An aspartate on a helix of the target, the MbtH protein from Pseudomonadota, gathers hydrogen bonds from CDR2 of the nanobody examined here, while CDR3 pairs with a target strand. All structures and binding outcomes are computational predictions, not measurements.

Target sequence: MAGDYKVTVEELPNGKWACFLHLPGKDQPFDLGKQFKSEDRAELWLNVSEATTAIDMVLAKHRAELAK

Starting nanobody: QLQLVESGGGLVQPGGSLRLSCEASGFISSIKSSGWYRQAPGKQRELVAFITRHGTTLYADSVKGRFTISRDNAKNTVYLQMNSLRPEDTAIYYCAKNTEFTIGSRGLLADYWGKGTPVTVSS

Modelled complex:
């Protein structure tokens, strides 16, 4: 299994909500690419396959960078 | 830190009902959201039902209309009402809770897990 990674749900300045993937060794989290009108909608989206795919793509890129 | 205990599993005939309970203790004030997951033999653990801290719910397509997640915050307990049970619902059912989101087992977003309660649906 990959190490622990965190996902946060955060309110943006425009009042919408987005999901961010935080990786070890990275200063800046990765925006997972969608905005939602509420915190609950963002949290629910993290449980569907679209979010899993987005997270997996970021993790694969991160692993490739670590491998050089 | 957070302890989760499931109960209410058992053997039931097809078409029957069960109500699972998940009682939390420890640092319960940190809980944001809760879910029920299940794992059948030889299969990966999958989300069954999810509830946000505001009470918004999500269900797997295979259980919509048959299963209901609910909670009683006064008792620190989350429930899964399972109606119209089918043999394919046979699995170990796990309660899980998030205090913050952590990606662990292949995209399952849960920080704390119970030990599981077995449910068997058989003639």
């Amino acid at each position: 299994m990959a190490g622990d990674y965190k996902v946060t749900v955060e309110e943006l300045p425009n009042g919408k909500w987005a999901c961010f993937l935080h990786l070890p060794g990275k200063d800046q989290p990765f925006d997972l690419g969608k905005q939602f009108k509420s915190e609950d909608r963002a949290e629910l989206w993290l449980n569907v396959s679209e979010a899993t795919t987005a997270i997996d793509m970021v993790l694969a890129k991160h692993r490739a960078e670590l491998a050089k | 830190q957070l302890q989760l205990v499931e109960s209410g599993g058992g053997l039931v005939q097809p078409g029957g009902s069960l109500r699972l309970s998940c009682e939390a203790s420890g640092f319960i004030s940190s809980i944001k959201s809760s879910g029920w997951y299940r794992q059948a033999p030889g299969k990966q653990r999958e989300l069954v039902a999810f509830i946000t801290r505001h009470g918004t719910t999500l269900y797997a397509d295979s259980v919509k209309g048959r299963f209901t997640i609910s909670r009683d915050n006064a008792k620190n307990t989350v429930y899964l009402q399972m109606n119209s049970l089918r043999p394919e619902d046979t699995a170990i059912y796990y309660c899980a809770k998030n205090t913050e989101f952590t990606i662990g087992s292949r995209g399952l977003l849960a920080d704390y897990w119970g030990k599981g309660t077995p449910v068997t649906v058989s003639s």

Numbering is sequential along each chain. Every mutation is in the binder and is made on the parent sequence, the best design so far.

Trial 1 makes Phe50Asn+Thr102Arg. Phe50 in CDR2 rests on target Glu43, Leu44 and Asn47, while Thr102 in CDR3 grazes target Tyr5. The predicted verdict is an improved binder, and both mutations are kept. Asn50 retains only target Leu44, Arg102 makes marginal contact, and binder Arg53 gains a salt bridge to target Glu43. That pairing may help, though neither mutation can be credited alone.

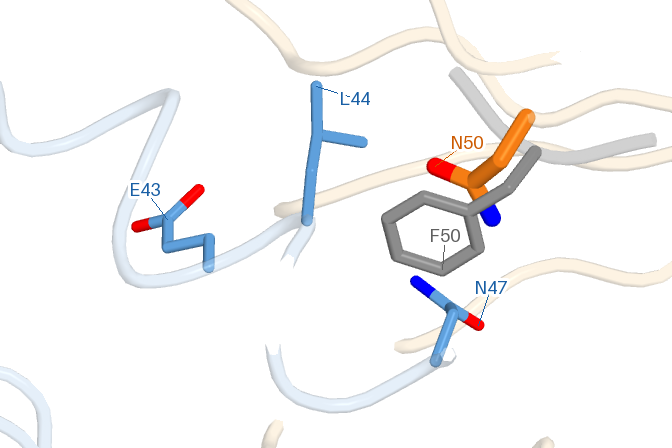
Phe50Asn, with the old side chain gray, the new one orange, and target Glu43, Leu44 and Asn47 blue. These views use one predicted model apiece and draw its polar contacts as dashes; the discussion ignores those that don't recur across predictions.

Trial 2 makes Arg53Thr+Leu109Tyr. Arg53 in CDR2 forms salt bridges with target Glu39 and Glu43, and Leu109 in CDR3 brushes target Asp4. The change is predicted to hurt binding and is dropped. The pose shifts, Tyr109 meets target Thr52, and Thr53 has no steady partner. Lost charge pairing with the acidic helix is a plausible cause.

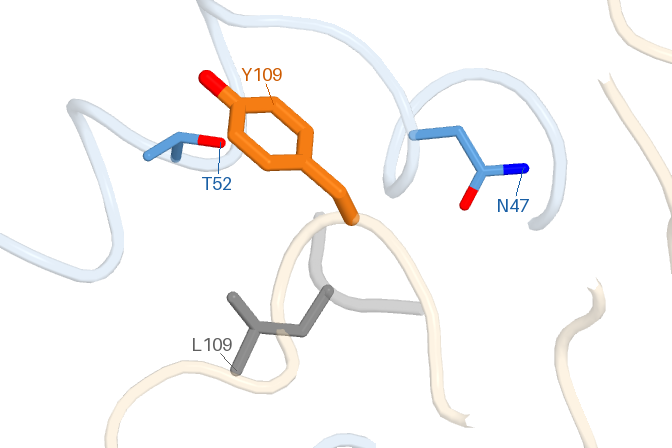
Leu109Tyr near target Asn47 and Thr52, with the old binder overlaid on the new pose.

Trial 3 makes Glu100Lys+Ile103Val in CDR3. Glu100 has no steady contact, while Ile103 bonds backbone to backbone with target Tyr5 and touches target Val7 and Ile55. If tested, the variant is expected to trail the parent sequence, which stays. Val103 keeps these contacts and Lys100 finds none, but binder Phe101 loses target Val9, perhaps reflecting looser packing.

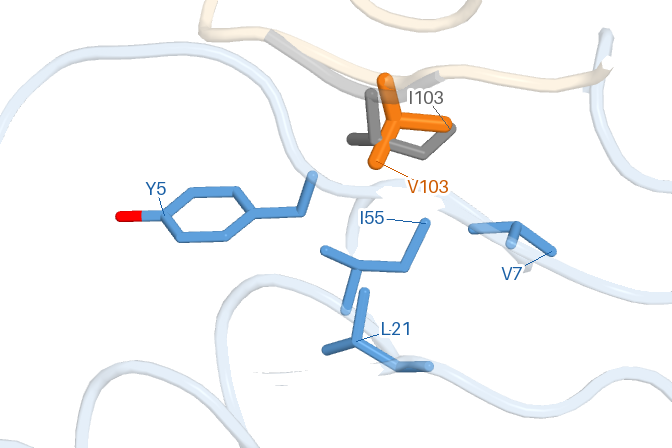
Ile103Val with target Tyr5, Val7, Leu21 and Ile55.

Trial 4 makes Arg53Tyr+Thr56Lys in CDR2. Arg53 pairs with the target's helical glutamates, and Thr56 hydrogen-bonds to target Asp40. The computed verdict is a greatly impaired binder, which is discarded. No reliable pose emerges, possibly because both polar attachments to the helix are replaced.

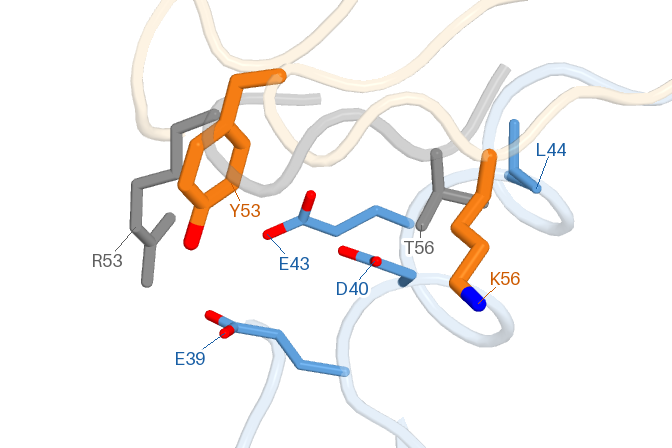
Arg53Tyr+Thr56Lys with target Glu39, Asp40, Glu43 and Leu44.

Trial 5 makes Arg102Lys+Ala110Gly in CDR3. Arg102 skims target Tyr5 and Lys6, and Ala110 has no stable partner. The change is predicted to hurt binding severely and is dropped. The binder cannot be placed with confidence, which these sparse contacts do not explain.

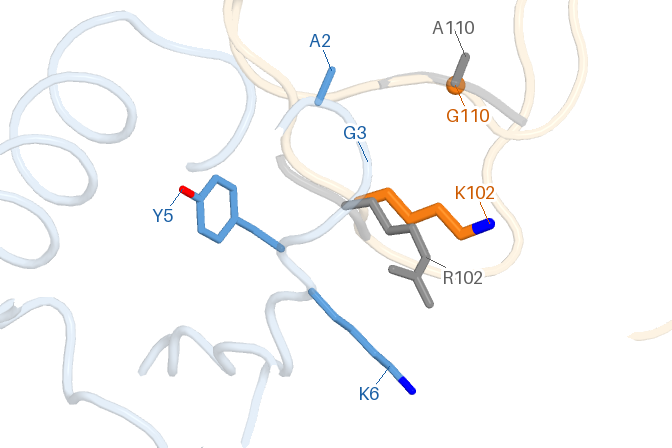
Arg102Lys+Ala110Gly with target Ala2, Gly3, Tyr5 and Lys6.

Trial 6 makes Ser33Gln+Ile103Val. Ser33 in CDR1 lacks a steady contact, while Ile103 engages target Tyr5, Val7 and Ile55. If tested, the variant is expected to come out ahead, and it becomes the parent sequence. Gln33 hydrogen-bonds to target Asn47 and the backbone of target Glu43, and Val103 adds packing against target Tyr5. Glutamine's longer reach probably helps, although its effect is not isolated.

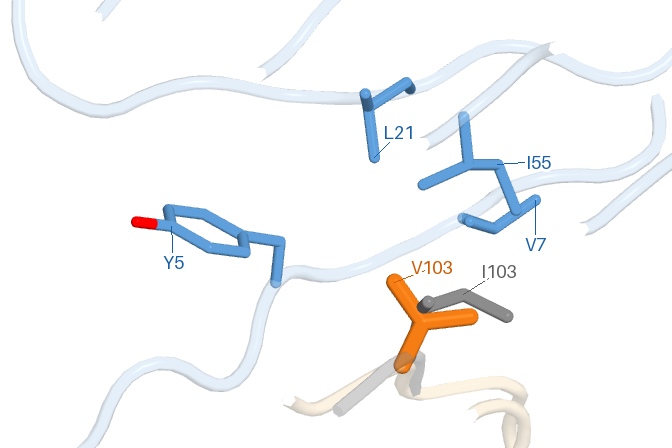
Ile103Val beside target Tyr5, Val7, Leu21 and Ile55.

Trial 7 makes Phe101Ala+Val103Phe in CDR3. Phe101 bonds to the backbone of target Val7 and lies against target Val7, Val9, Glu43 and Leu46, while Val103 pairs with target Tyr5. The predicted verdict is a greatly impaired binder, and neither mutation is kept. Both new residues touch only target Lys6, suggesting that the strand pairing needs well-fitted side chains.

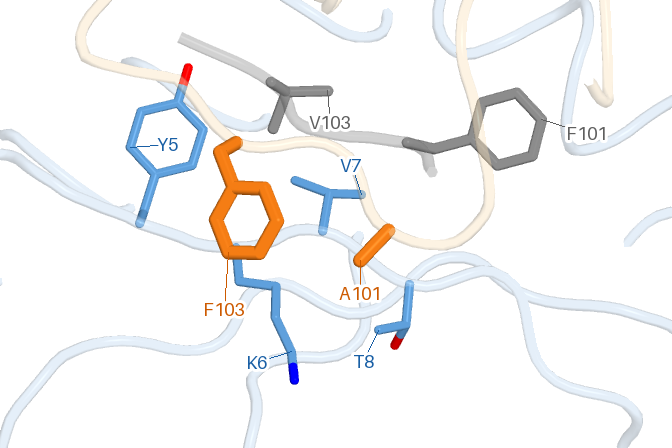
Phe101Ala+Val103Phe along target Tyr5 to Thr8, with the old binder overlaid on the new pose.

Trial 8 makes Arg102Phe. Arg102 now forms a salt bridge with target Asp4. The change is predicted to be about neutral for binding, and arginine stays. Phe102 leans on target Lys6, which gains a salt bridge to binder Glu100, so the new contacts may offset the lost one.

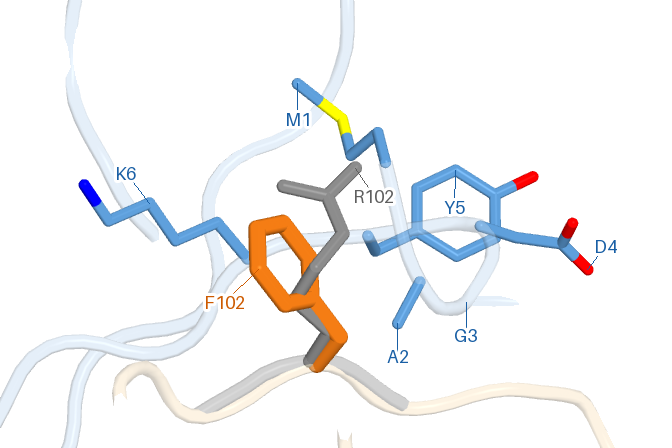
Arg102Phe with target Met1 to Lys6.

Trial 9 makes Phe101Thr. Phe101 spans the target's strand valines and helix. If tested, the variant is expected to fall far behind the parent sequence, which stays. Thr101 touches only target Lys6, the pose shifts, and binder Val103 loses its backbone bond. A small polar side chain apparently cannot replace the ring as an anchor.

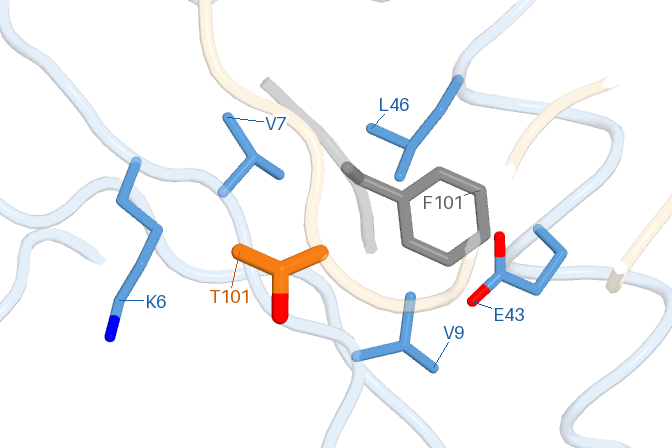
Phe101Thr with target Lys6, Val7, Val9, Glu43 and Leu46.

Trial 10 makes Phe101Trp+Arg102Lys. Phe101 contacts both target Val7 and Val9, and Arg102 pairs with target Asp4. The computed verdict is an impaired binder, which is discarded. Trp101 keeps the backbone bond and helix contacts but loses the valine packing, and Lys102 forms no salt bridge. The larger ring may fit less well.

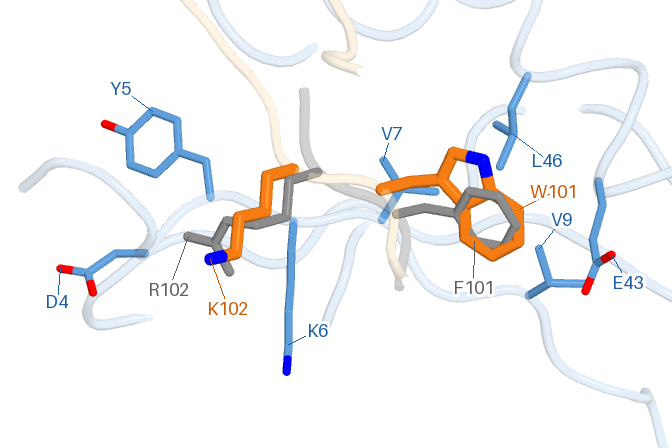
Phe101Trp+Arg102Lys with target Asp4, Val7, Val9, Glu43 and Leu46.

Trial 11 makes His54Gly+Phe101Ser. His54 in CDR2 hydrogen-bonds to target Asp40, and Phe101 sits between the target's strand and helix. The change is predicted to hurt binding severely and is dropped. No dependable pose results, plausibly because both loops lose a foothold.

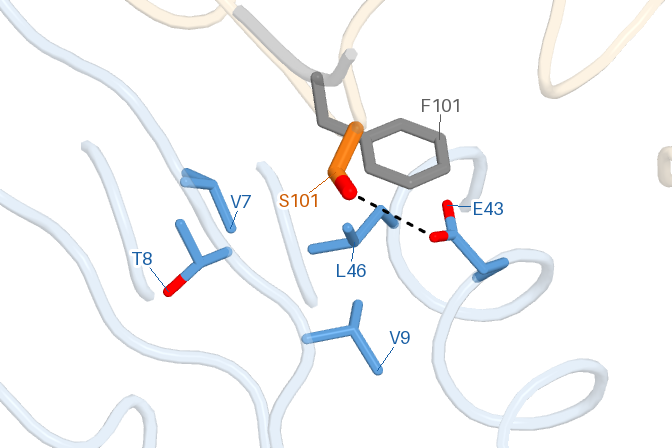
Phe101Ser with target Val7, Val9, Glu43 and Leu46.

Trial 12 makes Phe101Gly+Leu108Asn in CDR3, where both original residues rest on target Leu46. If tested, the variant is expected to finish far behind the parent sequence, which stays. The binder shifts, and both new residues merely graze the target strand. Lost hydrophobic packing is the likely cause.

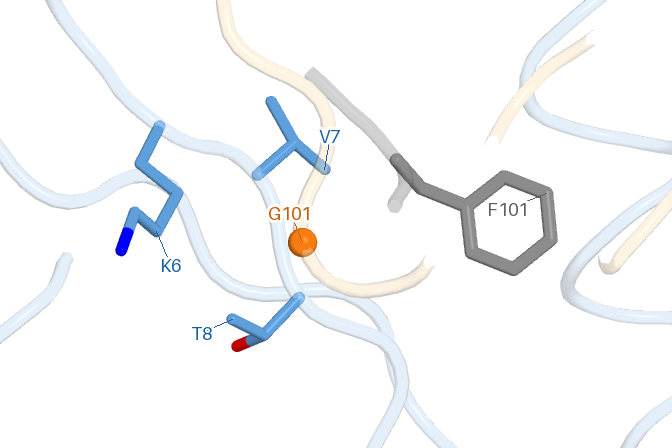
Phe101Gly near target Lys6, Val7 and Thr8, with the old binder overlaid on the new pose.

Trial 13 makes Arg102Glu+Leu108Tyr, replacing the partners of target Asp4 and Leu46, respectively. The predicted verdict is a greatly impaired binder, and neither mutation is kept. Glu102 makes no salt bridge and Tyr108 no steady contact. Charge repulsion and an ill-fitting ring could each contribute.

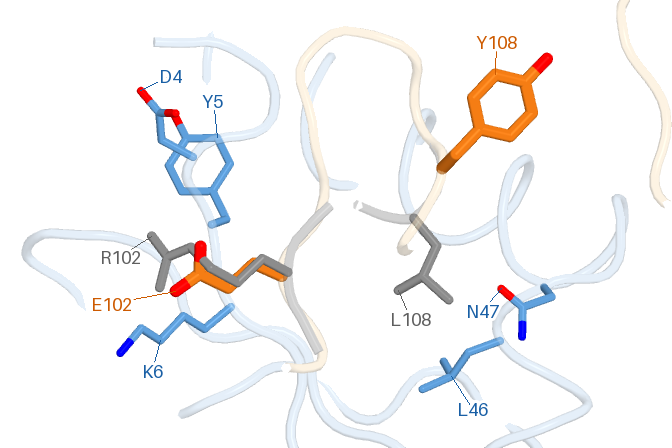
Arg102Glu+Leu108Tyr with target Asp4, Tyr5, Lys6, Leu46 and Asn47.

Trial 14 makes Lys32His+Arg102His. Lys32 in CDR1 brushes target Glu43, and Arg102 pairs with target Asp4. The change is predicted to be roughly neutral for binding and is not adopted. His32 hydrogen-bonds to target Glu43 and His102 lies against target Asp4 and Lys6, perhaps balancing the lost salt bridge.

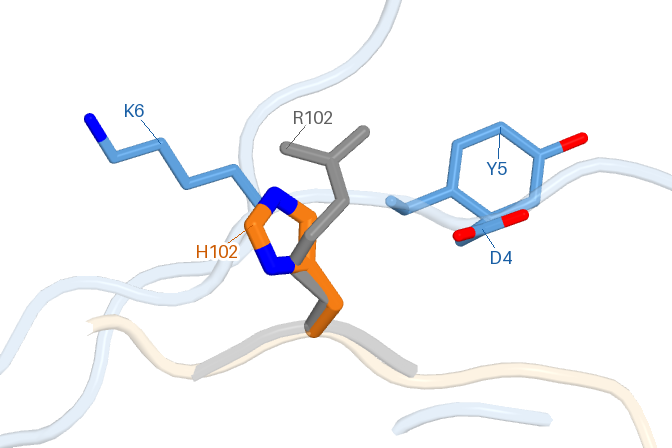
Arg102His with target Asp4, Tyr5 and Lys6.

Trial 15 makes Gln33Gly+Glu100His. Gln33 bonds to target Glu43 and Asn47, while Glu100 skims target Lys6. If tested, the variant is expected to lag far behind the parent sequence, which stays. Its placement is uncertain, possibly because glycine cannot supply the glutamine's hydrogen bonds.

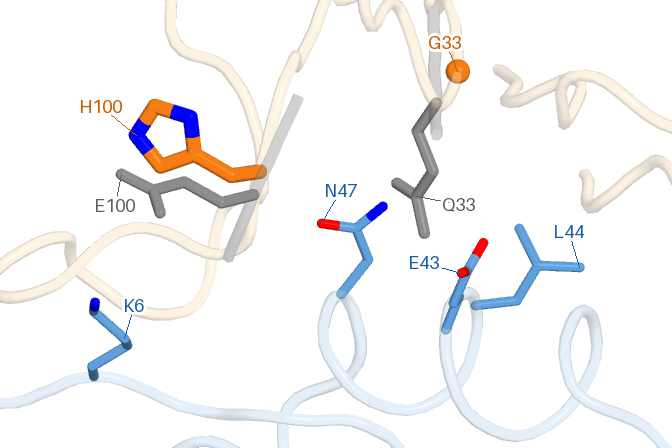
Gln33Gly+Glu100His with target Lys6, Glu43, Leu44 and Asn47.

Trial 16 makes His54Lys+Phe101Arg. His54 bonds to target Asp40, and Phe101 covers target Val7, Val9 and Leu46. The computed verdict is a greatly impaired binder, which is discarded. No trustworthy pose is found, and a charge on that nonpolar patch is probably costly.

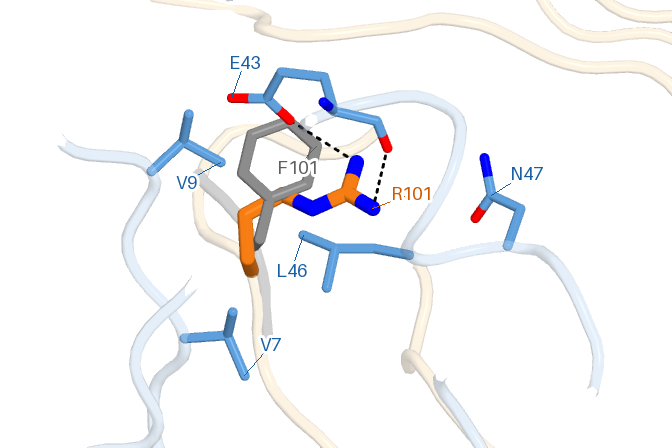
Phe101Arg with target Val7, Val9, Glu43 and Leu46.

Trial 17 makes Thr57Pro in CDR2, where Thr57 lightly touches target Leu44. The change is predicted to help binding greatly and is kept. Pro57 remains just as peripheral, but binder Leu108 gains a backbone hydrogen bond with target Leu46, and binder Val103 trades packing on target Tyr5 and Val7 for that leucine. Local contacts do not explain the gain, though proline may stiffen the backbone favorably.

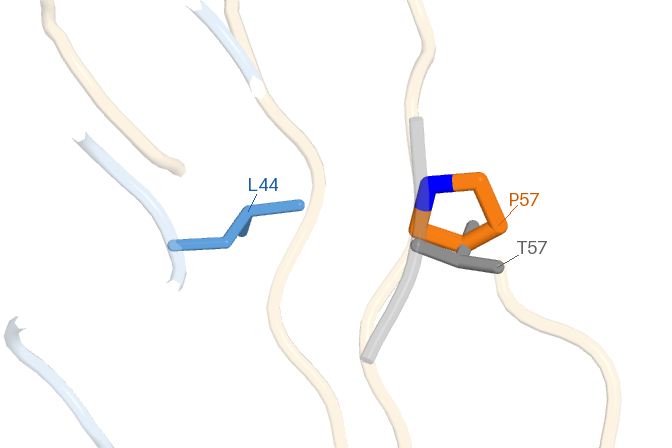
Thr57Pro with target Leu44.

Trial 18 makes Arg102Asn+Leu108Ser. Arg102 pairs with target Asp4, and Leu108 engages target Leu46 and Asn47. If tested, the variant is expected to fall far behind the parent sequence, which stays. Asn102 makes only glancing contacts and Ser108 no steady ones. Since position 102 tolerates some substitutions, losing the leucine may matter more, but no variant isolates it.

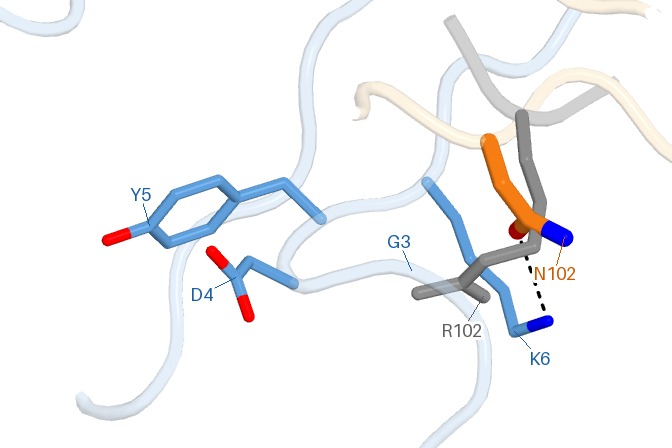
Arg102Asn with target Gly3, Asp4, Tyr5 and Lys6.

The best design overall comes from trial 17 and carries Ser33Gln+Phe50Asn+Thr57Pro+Thr102Arg+Ile103Val. It has a confidently modelled interface and is predicted to bind far better than the start.

Final sequence: QLQLVESGGGLVQPGGSLRLSCEASGFISSIKQSGWYRQAPGKQRELVANITRHGTPLYADSVKGRFTISRDNAKNTVYLQMNSLRPEDTAIYYCAKNTEFRVGSRGLLADYWGKGTPVTVSS

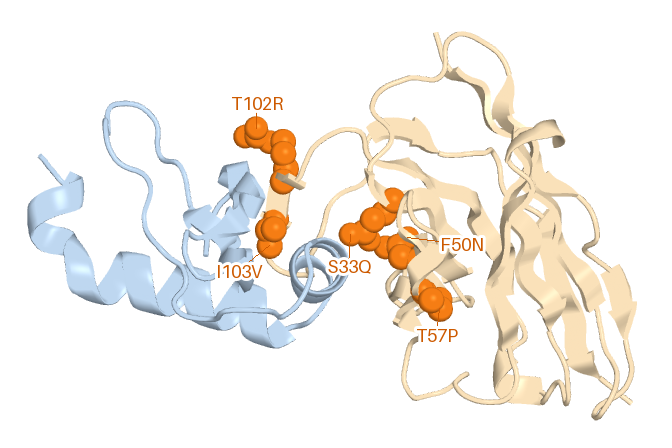
The final complex, with the target pale blue, the binder pale orange and side chains that differ from the start as orange spheres.

Against this target, the predictions favor a CDR3 that pairs with the strand backbone and covers the neighboring nonpolar surface, using phenylalanine at 101 and aliphatic side chains at 103 and 108. On the helix, they favor binder Arg53 opposite target Glu39 and Glu43, hydrogen-bond donors at 52, 54 and 56 around target Asp40, and amides at 33 and 50 for target Asn47, although none of these is tested alone. Proline at 57 gives the only gain traced to a single mutation, while position 102 accommodates arginine, phenylalanine or, alongside His32, histidine. The predictions disfavor variants that make position 101 small, polar or charged, and less strongly the one with tryptophan there, as well as combinations that remove binder Gln33, Arg53 or Leu108.